# A helical minibinder against an Alcaligenaceae dTTP/UTP pyrophosphatase

The surface that the binder covers on this dTTP/UTP pyrophosphatase has two main parts. One is a loop in which acidic residues lead into a stretch containing prolines, an isoleucine and a phenylalanine. The other is a second loop and the helix that follows it.

Target sequence: MMTPPFIYLASASPRRHELLKQIEVHHEVLRVPEADEGEDEPIFPGEAPADYVVRTAREKAQRALSYLQASTHTIEIRPILAADTCVILNGQVIDKAHSDHDVRQSLQILSGQEHEVHTHLVLITPQHTLERSSINKLRMRKLSDAEIEHYVRSGEGIGKAGGYAIQGLGAMLIERLEGSFTGVVGLPLSDTWELLKTLKAQ

Starting binder, 72 residues in three helices: NDFEEFLDYVERRYSDDDDDRARRVRRYVRRYIREYRRISRDDDDDEATNEQRQLILVLQLEMYLRRVERQQ

The two are predicted to dock like this:
């Protein structure tokens, strides 16, 4: 049985931390200081969503690696896992909601339609870069205004791509999921395990 | 039309440029305006699909601008 290496998780997401704990991967959450704003560049108008999620996940991974190389002066750096998650409707990203207004608008747009959730993984060391995309198809149920307001009042959608989380109250929004449930939450655990196995074999 | 007025307002809001932040915001706004107008001319999809795409662009821009304002 493979024993996964001790890794860094370069993500502030409590959900990704909890997911790694769920499969008993020992890890340290790495908090990379933000230079100025510290946000990755937003999606460019016209940029393909699949390219965007790959770019932002790679940027997180590389920033974390550079930070550790500058901080530790070491030749051995534990593997760094980074990820980014996007909600995509009709070829467009519906970004992270920051307010009740954003959540309401996101749900109004997603209501009654199929959408995709992509999570891109990057597992990086100074010697190796391994990557995997988790691509998931979801159907949001047609929502009444009252249901949307009920969800908005919960506050659950704040900070979430697409304005919702599939766990908790947001479970009632999703009629069907094809793909990885953990990939939709934010860290596809089967893919994560396979990347760790691959890295260990190198 | 109302979205076009909003986009024009936002572009002019950042047109006086004394620093790198304003230049960056103006660059992103111009990219959104360009894509919005491109969709208006796109005959490959039906009008309802194009209108939804444009609504999402406006939402994306609003979220970006709110983020920029919060950082001040």
């Amino acid at each position: 049985m493979m024993t996964p290496p001790f890794i860094y998780l370069a993500s502030a997401s409590p959900r990704r931390h909890e997911l790694l704990k769920q499969i008993e991967v020992h890890h340290e959450v790495l908090r990379v200081p933000e230079a100025d704003e510290g946000e990755d560049e937003p999606i460019f108008p016209g940029e393909a969503p699949a390219d965007y999620v790959v770019r932002t996940a790679r940027e997180k991974a590389q920033r974390a690696l550079s930070y550790l190389q500058a901080s530790t002066h070491t030749i051995e750096i534990r593997p760094i896992l980074a990820a980014d998650t996007c909600v995509i409707l009709n070829g467009q990203v519906i970004d992270k909601a920051h307010s009740d207004h954003d959540v309401r608008q996101s749900l109004q747009i997603l209501s009654g339609q199929e959408h995709e959730v992509h999570t891109h993984l990057v597992l990086i060391t100074p010697q190796h870069t391994l990557e995997r995309s988790s691509i998931n198809k979801l159907r949001m149920r047609k929502l009444s205004d009252a249901e949307i307001e009920h969800y908005v009042r919960s506050g659950e959608g704040i900070g979430k791509a697409g304005g919702y989380a599939i766990q908790g109250l947001g479970a009632m929004l999703i009629e069907r999921l094809e793909g990885s449930f953990t990939g939709v939450v934010g860290l596809p655990l089967s893919d994560t395990w396979e990347l760790l196995k691959t890295l260990k074999a190198q | 039309n109302d979205f076009e007025e909003f986009l024009d307002y936002v572009e002019r809001r950042y047109s006086d440029d004394d620093d790198d932040r304003a230049r960056r915001v103006r660059r992103y706004v111009r990219r959104y305006i360009r894509e919005y107008r491109r969709i208006s001319r796109d005959d490959d999809d039906d009008e309802a699909t194009n209108e939804q795409r444009q609504l999402i662009l406006v939402l994306q821009l609003e979220m970006y601008l709110r983020r920029v304002e919060r950082q001040q």

Every structure and binding outcome described here is computed, not measured. Each trial makes substitutions in the running best, initially the starting binder, and is compared with it.

## Helix 3 and the target surface

Trial 1 changes E to I at position 35, in helix 2, and I to M at position 56, in helix 3. In comparison to the running best, this binder shows a loss of predicted affinity. Neither it nor the starting binder can be placed reliably on the target, so there are no contacts to explain the difference.

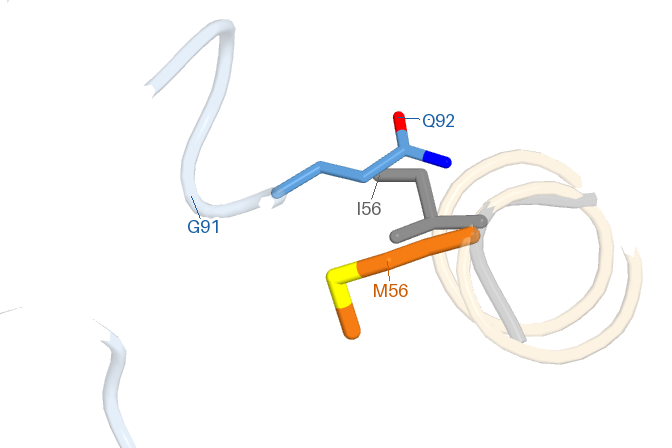
I to M at position 56 near target G91 and Q92, with the old binder laid onto the new pose; close-ups show old side chains in gray, new ones in orange and target residues in blue. The close-ups each come from a single predicted structure, whose polar contacts are dashed; the text follows the consensus of the predictions, so the two can differ.

Trial 2 changes L to F at position 59 and Q to R at position 71. By prediction, the binder may well grip the target far more avidly. A well-defined pose appears, with F59 lying against D102, Q105, S106 and I109 of the target's helix, and R71 forming a salt bridge with target E39. A broad ring plausibly covers that helical face better than leucine, and arginine suits the acidic loop, though their contributions cannot be separated. This becomes the running best.

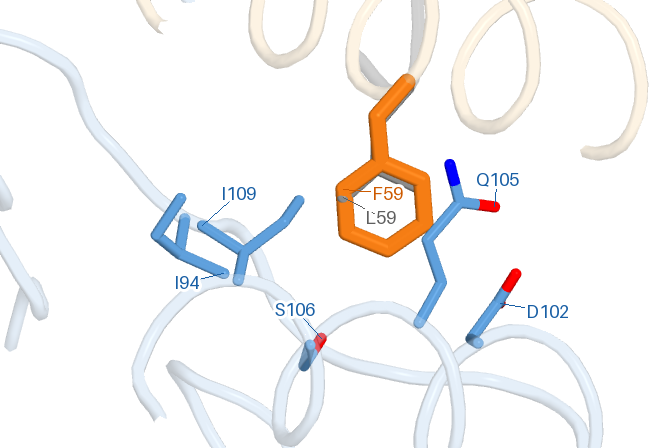
L to F at position 59, with target I94, D102, Q105, S106 and I109.

Trial 3 changes Y to L at position 32, E to R at 62, R to H at 67 and R to E at 71. The modeled interaction is far weaker than that of the running best, and the pose becomes uncertain. Previously Y32 rested on target P45, while E62 and R67 only grazed the target. Putting a carboxylate where R71 paired with target E39 is an obvious suspect, but only one of several.

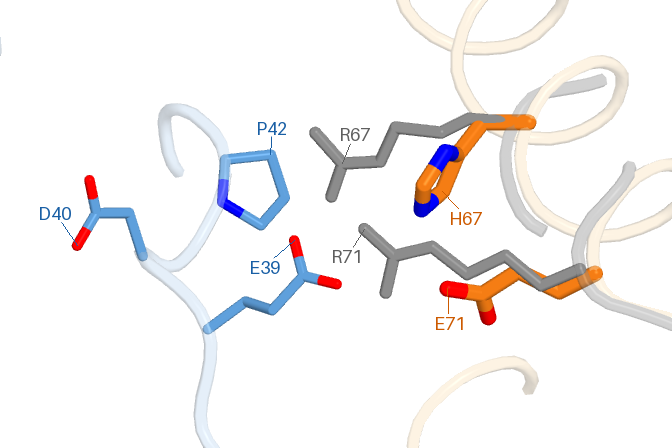
R to H at position 67 and R to E at 71, laid onto the earlier pose beside target E39, D40 and P42.

Trial 4 changes Y to W at position 32, L to E at 55, F to Y at 59 and Y to F at 64. Modeling suggests that the binder loses affinity. W32 and F64 keep the old contacts with target P45 and P42, respectively. Y59 hydrogen-bonds to target S106 and the D102 backbone, while E55 brings a charge close to the nonpolar target I109. Burying these polar groups may cost more than the new bonds repay. Binder R31 also loses its contact with target F44.

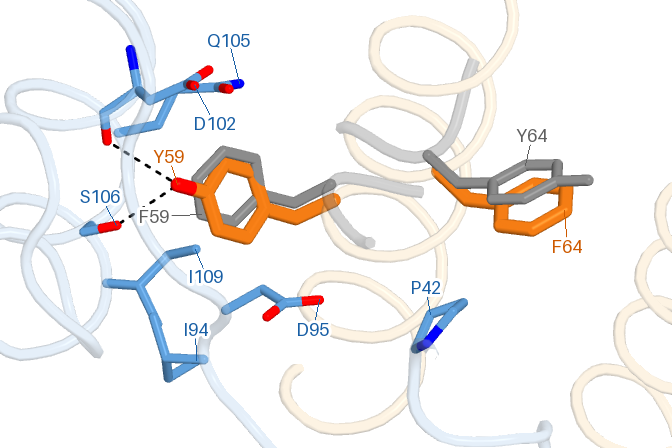
F to Y at position 59 and Y to F at 64, with target P42, D102, Q105, S106 and I109.

## The target's proline loop and acidic patch

Trial 5 changes Y to H at position 32 and M to I at 63. I'd call the pair a predicted winner for binding. H32 sits on target P45 as tyrosine did, and I63 keeps methionine's contact with target D102 but not D95. Elsewhere, binder Q52 and L55 settle against target L89 and I109, and binder R53 trades a hydrogen bond with target Q92 for one to the N90 backbone. The smaller side chains may let the helices seat better. Both substitutions are carried forward.

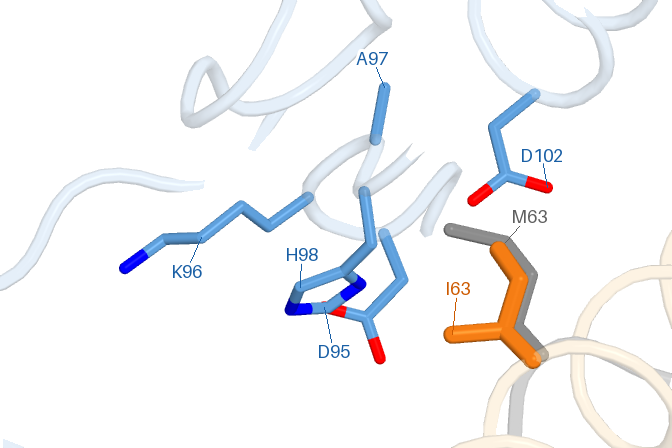
M to I at position 63, with target D95, K96, H98 and D102.

Trial 6 changes Y to R at position 28, H to Y at 32, Q to T at 52 and L to V at 55. Compared with the running best, the binder shows a loss of computed affinity. R28 gains a salt bridge with target E41 and hydrogen-bonds to the loop backbone, but gives up tyrosine's packing on target P42. Y32 and V55 keep their predecessors' partners, whereas the shorter T52 loses the hydrogen bond to target N90. Binder F59 also slips off target I109. An exposed salt bridge seems poor compensation for looser packing.

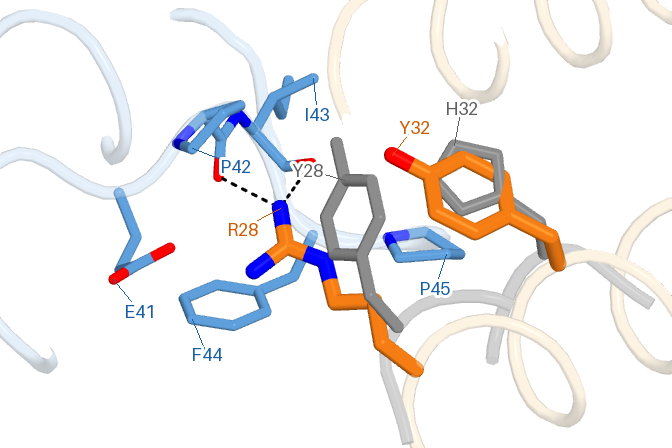
Y to R at position 28 and H to Y at 32, along target E41 to P45.

Trial 7 changes L to I at position 57 and R to Q at 67. The binder may well bind far less avidly, the prediction no longer settling on a pose. L57 only brushed target P45 and Q92, but R67 in the running best pairs with target D40 and lies against H98. Losing that charge is the likelier cause, although a beta-branched isoleucine could also disturb helix 3.

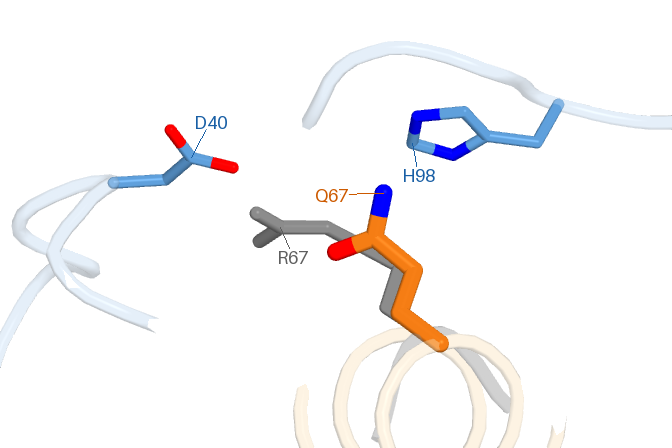
R to Q at position 67, laid onto the earlier pose beside target D40 and H98.

Trial 8 changes E to S at position 62 and Y to E at 64. The predicted interaction is far weaker than that of the running best. S62 gives up only a glancing contact with target H101 and Q105. E64 hardly reaches target P42, where tyrosine packed, so I suspect the trouble lies in replacing a ring on proline with a negative charge beside an acidic loop.

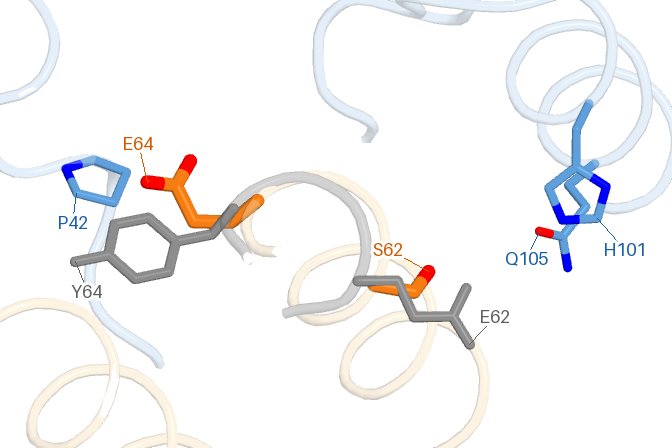
Y to E at position 64 and E to S at 62, with target P42, H101 and Q105.

Trial 9 changes E to I at position 62 and R to T at 67. Modeling suggests a large loss of affinity, with no dependable pose. E62 had little contact to lose, while threonine cannot reproduce the salt bridge from R67 to target D40. Histidine, glutamine and threonine at 67 have each accompanied a lost pose, which argues for arginine, though none comes alone.

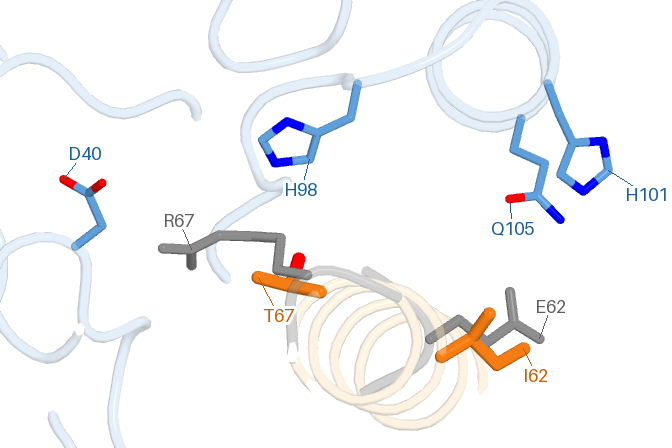
R to T at position 67 and E to I at 62, with target D40, H98, H101 and Q105.

Trial 10 changes Y to W at position 28, R to S at 53, I to L at 56 and F to L at 59. I'd call this a heavy loser for predicted binding. The pose is again unresolved. Y28 had gripped the target's proline loop, R53 had engaged target N90 and Q92, and I56 had packed among target L89, Q92 and I109. Leucine at 59 echoes the unplaced starting binder, consistent with a need for the ring, but too much changes to assign blame.

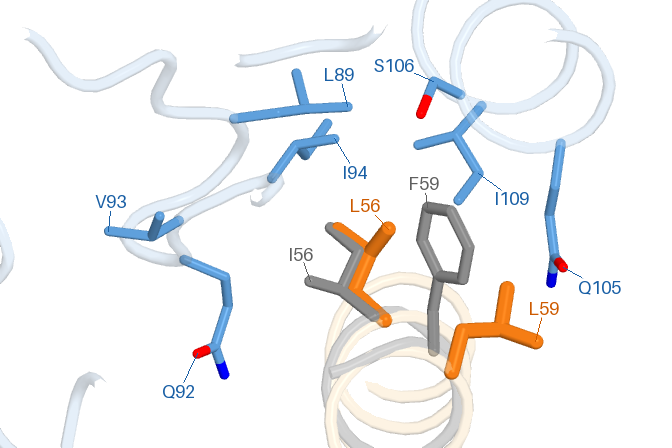
I to L at position 56 and F to L at 59, laid onto the earlier pose beside target L89, Q92, I94, S106 and I109.

## Helix 2 and the rim of the interface

Trial 11 changes R to A at position 24 and R to L at 31. Against the running best, the binder shows essentially no change in predicted affinity. Position 24 makes no lasting contact either way. L31 keeps arginine's contact with target P45, though not F44, which suggests that this position supplies nonpolar packing and needs no charge. The running best stands.

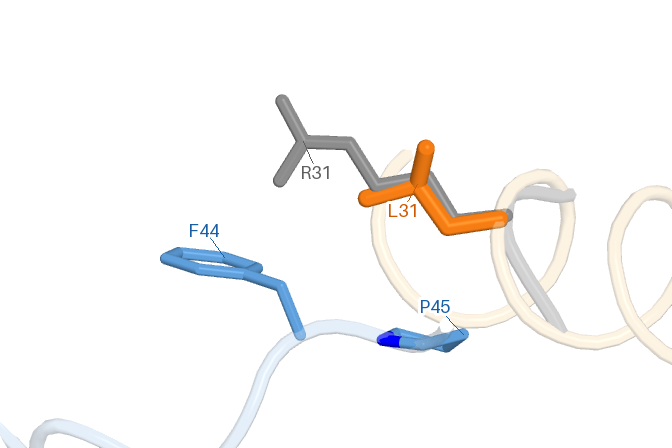
R to L at position 31, with target F44 and P45.

Trial 12 changes R to V at position 31 and T to S at 49. According to the model, the binder may well bind much as before. V31 touches both target F44 and P45, as arginine did, while S49 lets go of target N90. Both positions appear tolerant, and neither substitution is kept.

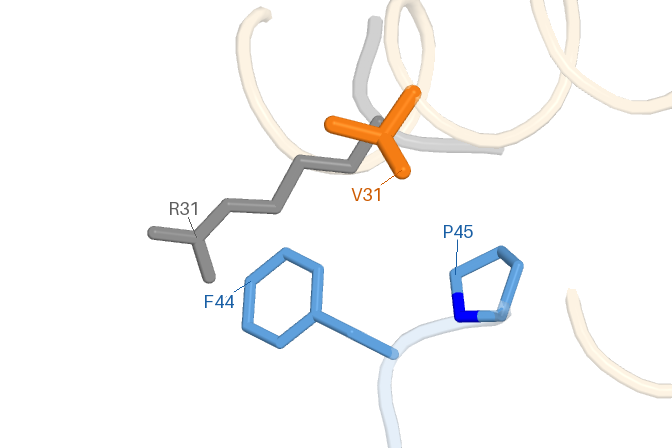
R to V at position 31, with target F44 and P45.

Trial 13 changes H to W at position 32, Q to Y at 52, L to G at 57 and I to S at 63. The computed interaction is weaker than that of the running best. W32 spreads over target F44 and P45, but Y52, G57 and S63 make no stable contact, and glycine may loosen helix 3. The binder shifts, breaking the hydrogen bond from its Y28 to the target I43 backbone and bringing its D20 near the like-charged target E34.

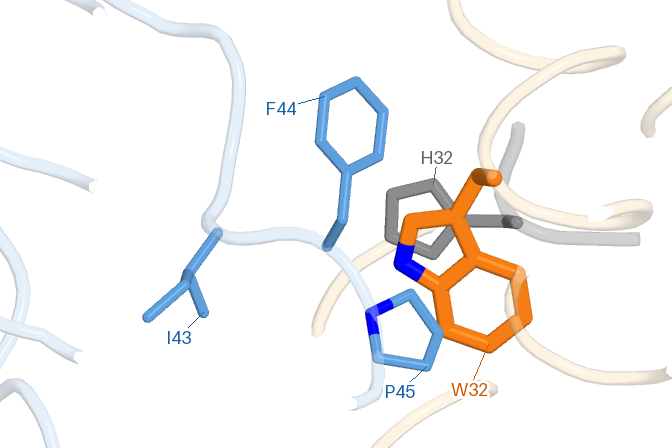
H to W at position 32 beside target I43, F44 and P45, with the old binder laid onto the new pose.

Trial 14 changes H to W at position 32 and E to S at 62. Modeling suggests that the binder loses affinity. W32 adds target I43 to its contact with P45, and S62 sits clear of the target, while binder Q52 and R53 lose their holds on target L89 and N90. The bulky indole may unsettle the fit. The drop is smaller than in trial 8, which shares S62, strengthening the case against E64.

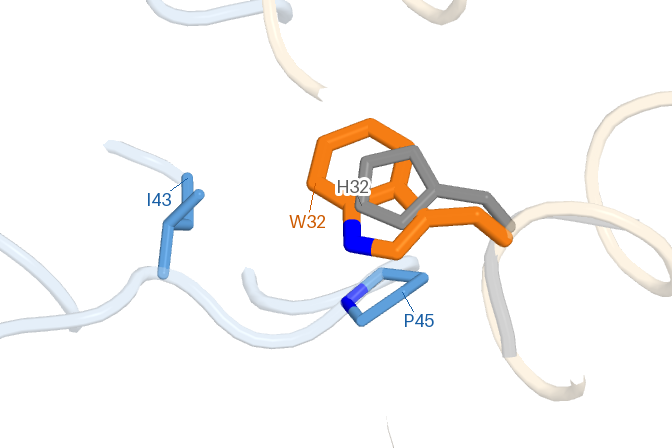
H to W at position 32, with target I43 and P45.

Trial 15 changes F to L at position 3, D to A at 8, R to L at 31 and T to V at 49. I'd call this set a predicted winner. Positions 3 and 8, in helix 1, make no steady contact before or after. L31 keeps target P45 but loses F44, and V49 releases target N90, as do binder Q52 and R53. Meanwhile, binder H32 now packs against target I43 and hydrogen-bonds to its backbone, and binder E35 meets target G46. Helix 2 seems better seated, but the contacts do not reveal which substitution does it, and L31 brought no gain in trial 11. The whole set enters the running best.

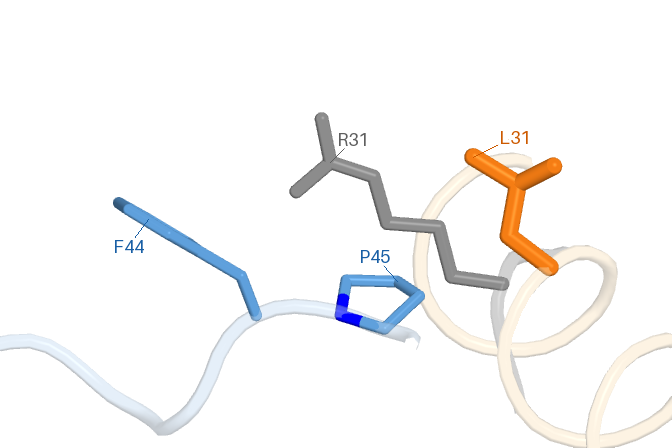
R to L at position 31, with target F44 and P45.

Trial 16 changes H to Y at position 32 and Q to T at 52. Relative to the running best, the binder shows a loss of predicted affinity. Position 52 is marginal with either residue. Y32 stays on target P45 but lacks histidine's packing and backbone hydrogen bond at target I43. Binder Y28 loses its bond to that backbone too, and binder R67 its salt bridge with target D95. Histidine's compact ring probably fits this loop better.

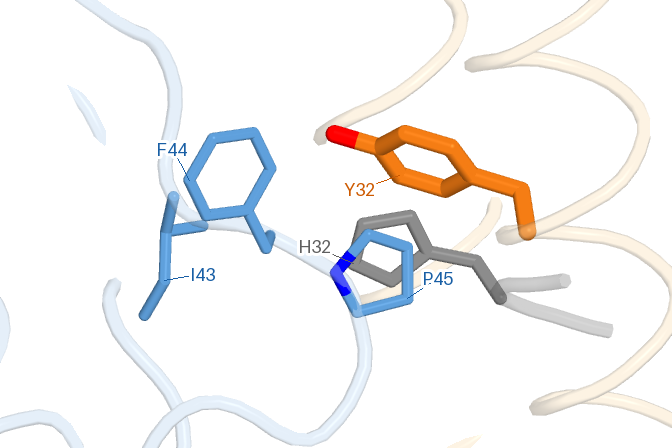
H to Y at position 32, with target I43, F44 and P45.

## The whole interface

The best design overall comes from trial 15. It carries L3, A8, L31, H32, V49, F59, I63 and R71, has a confidently modeled interface, and is predicted to bind far better than the starting binder.

Final sequence: NDLEEFLAYVERRYSDDDDDRARRVRRYVRLHIREYRRISRDDDDDEAVNEQRQLILVFQLEIYLRRVERRQ

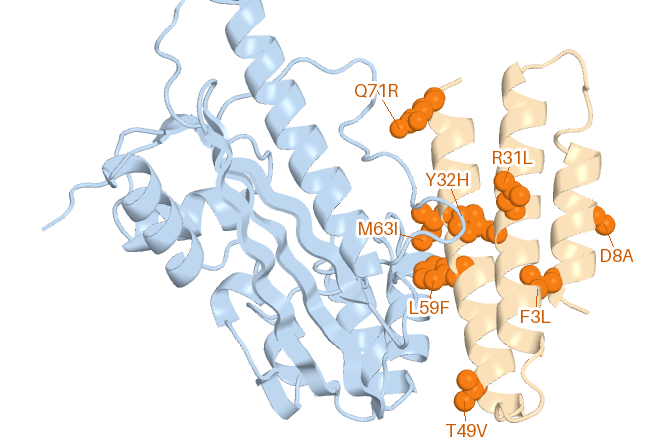
The final complex, with the target in pale blue, the binder in pale orange and side chains that differ from the start as orange spheres.

The predictions favor a binder that holds both parts of this surface, though every lesson comes from combined substitutions. On the target's helix they favor phenylalanine at binder position 59, flanked by I56 against target Q92, I94 and I109, and by I63 against target D95. Binder R53 adds a backbone hydrogen bond to target Q92.

On the proline loop they favor rings: binder Y28 and H32 hydrogen-bond to the target I43 backbone, and binder Y64 covers target P42. Position 31 accepts varied side chains that can rest on target P45.

The target's acidic patch favors arginines near the end of helix 3. In the final model, binder R66 pairs with target D102, R67 with E39 and D95, and R70 with E39. Binder R71 no longer makes a clear contact.

The predictions argue against negative charge at binder positions 64 and 71, replacing R67, putting leucine or tyrosine at 59, and using a larger ring than histidine at 32.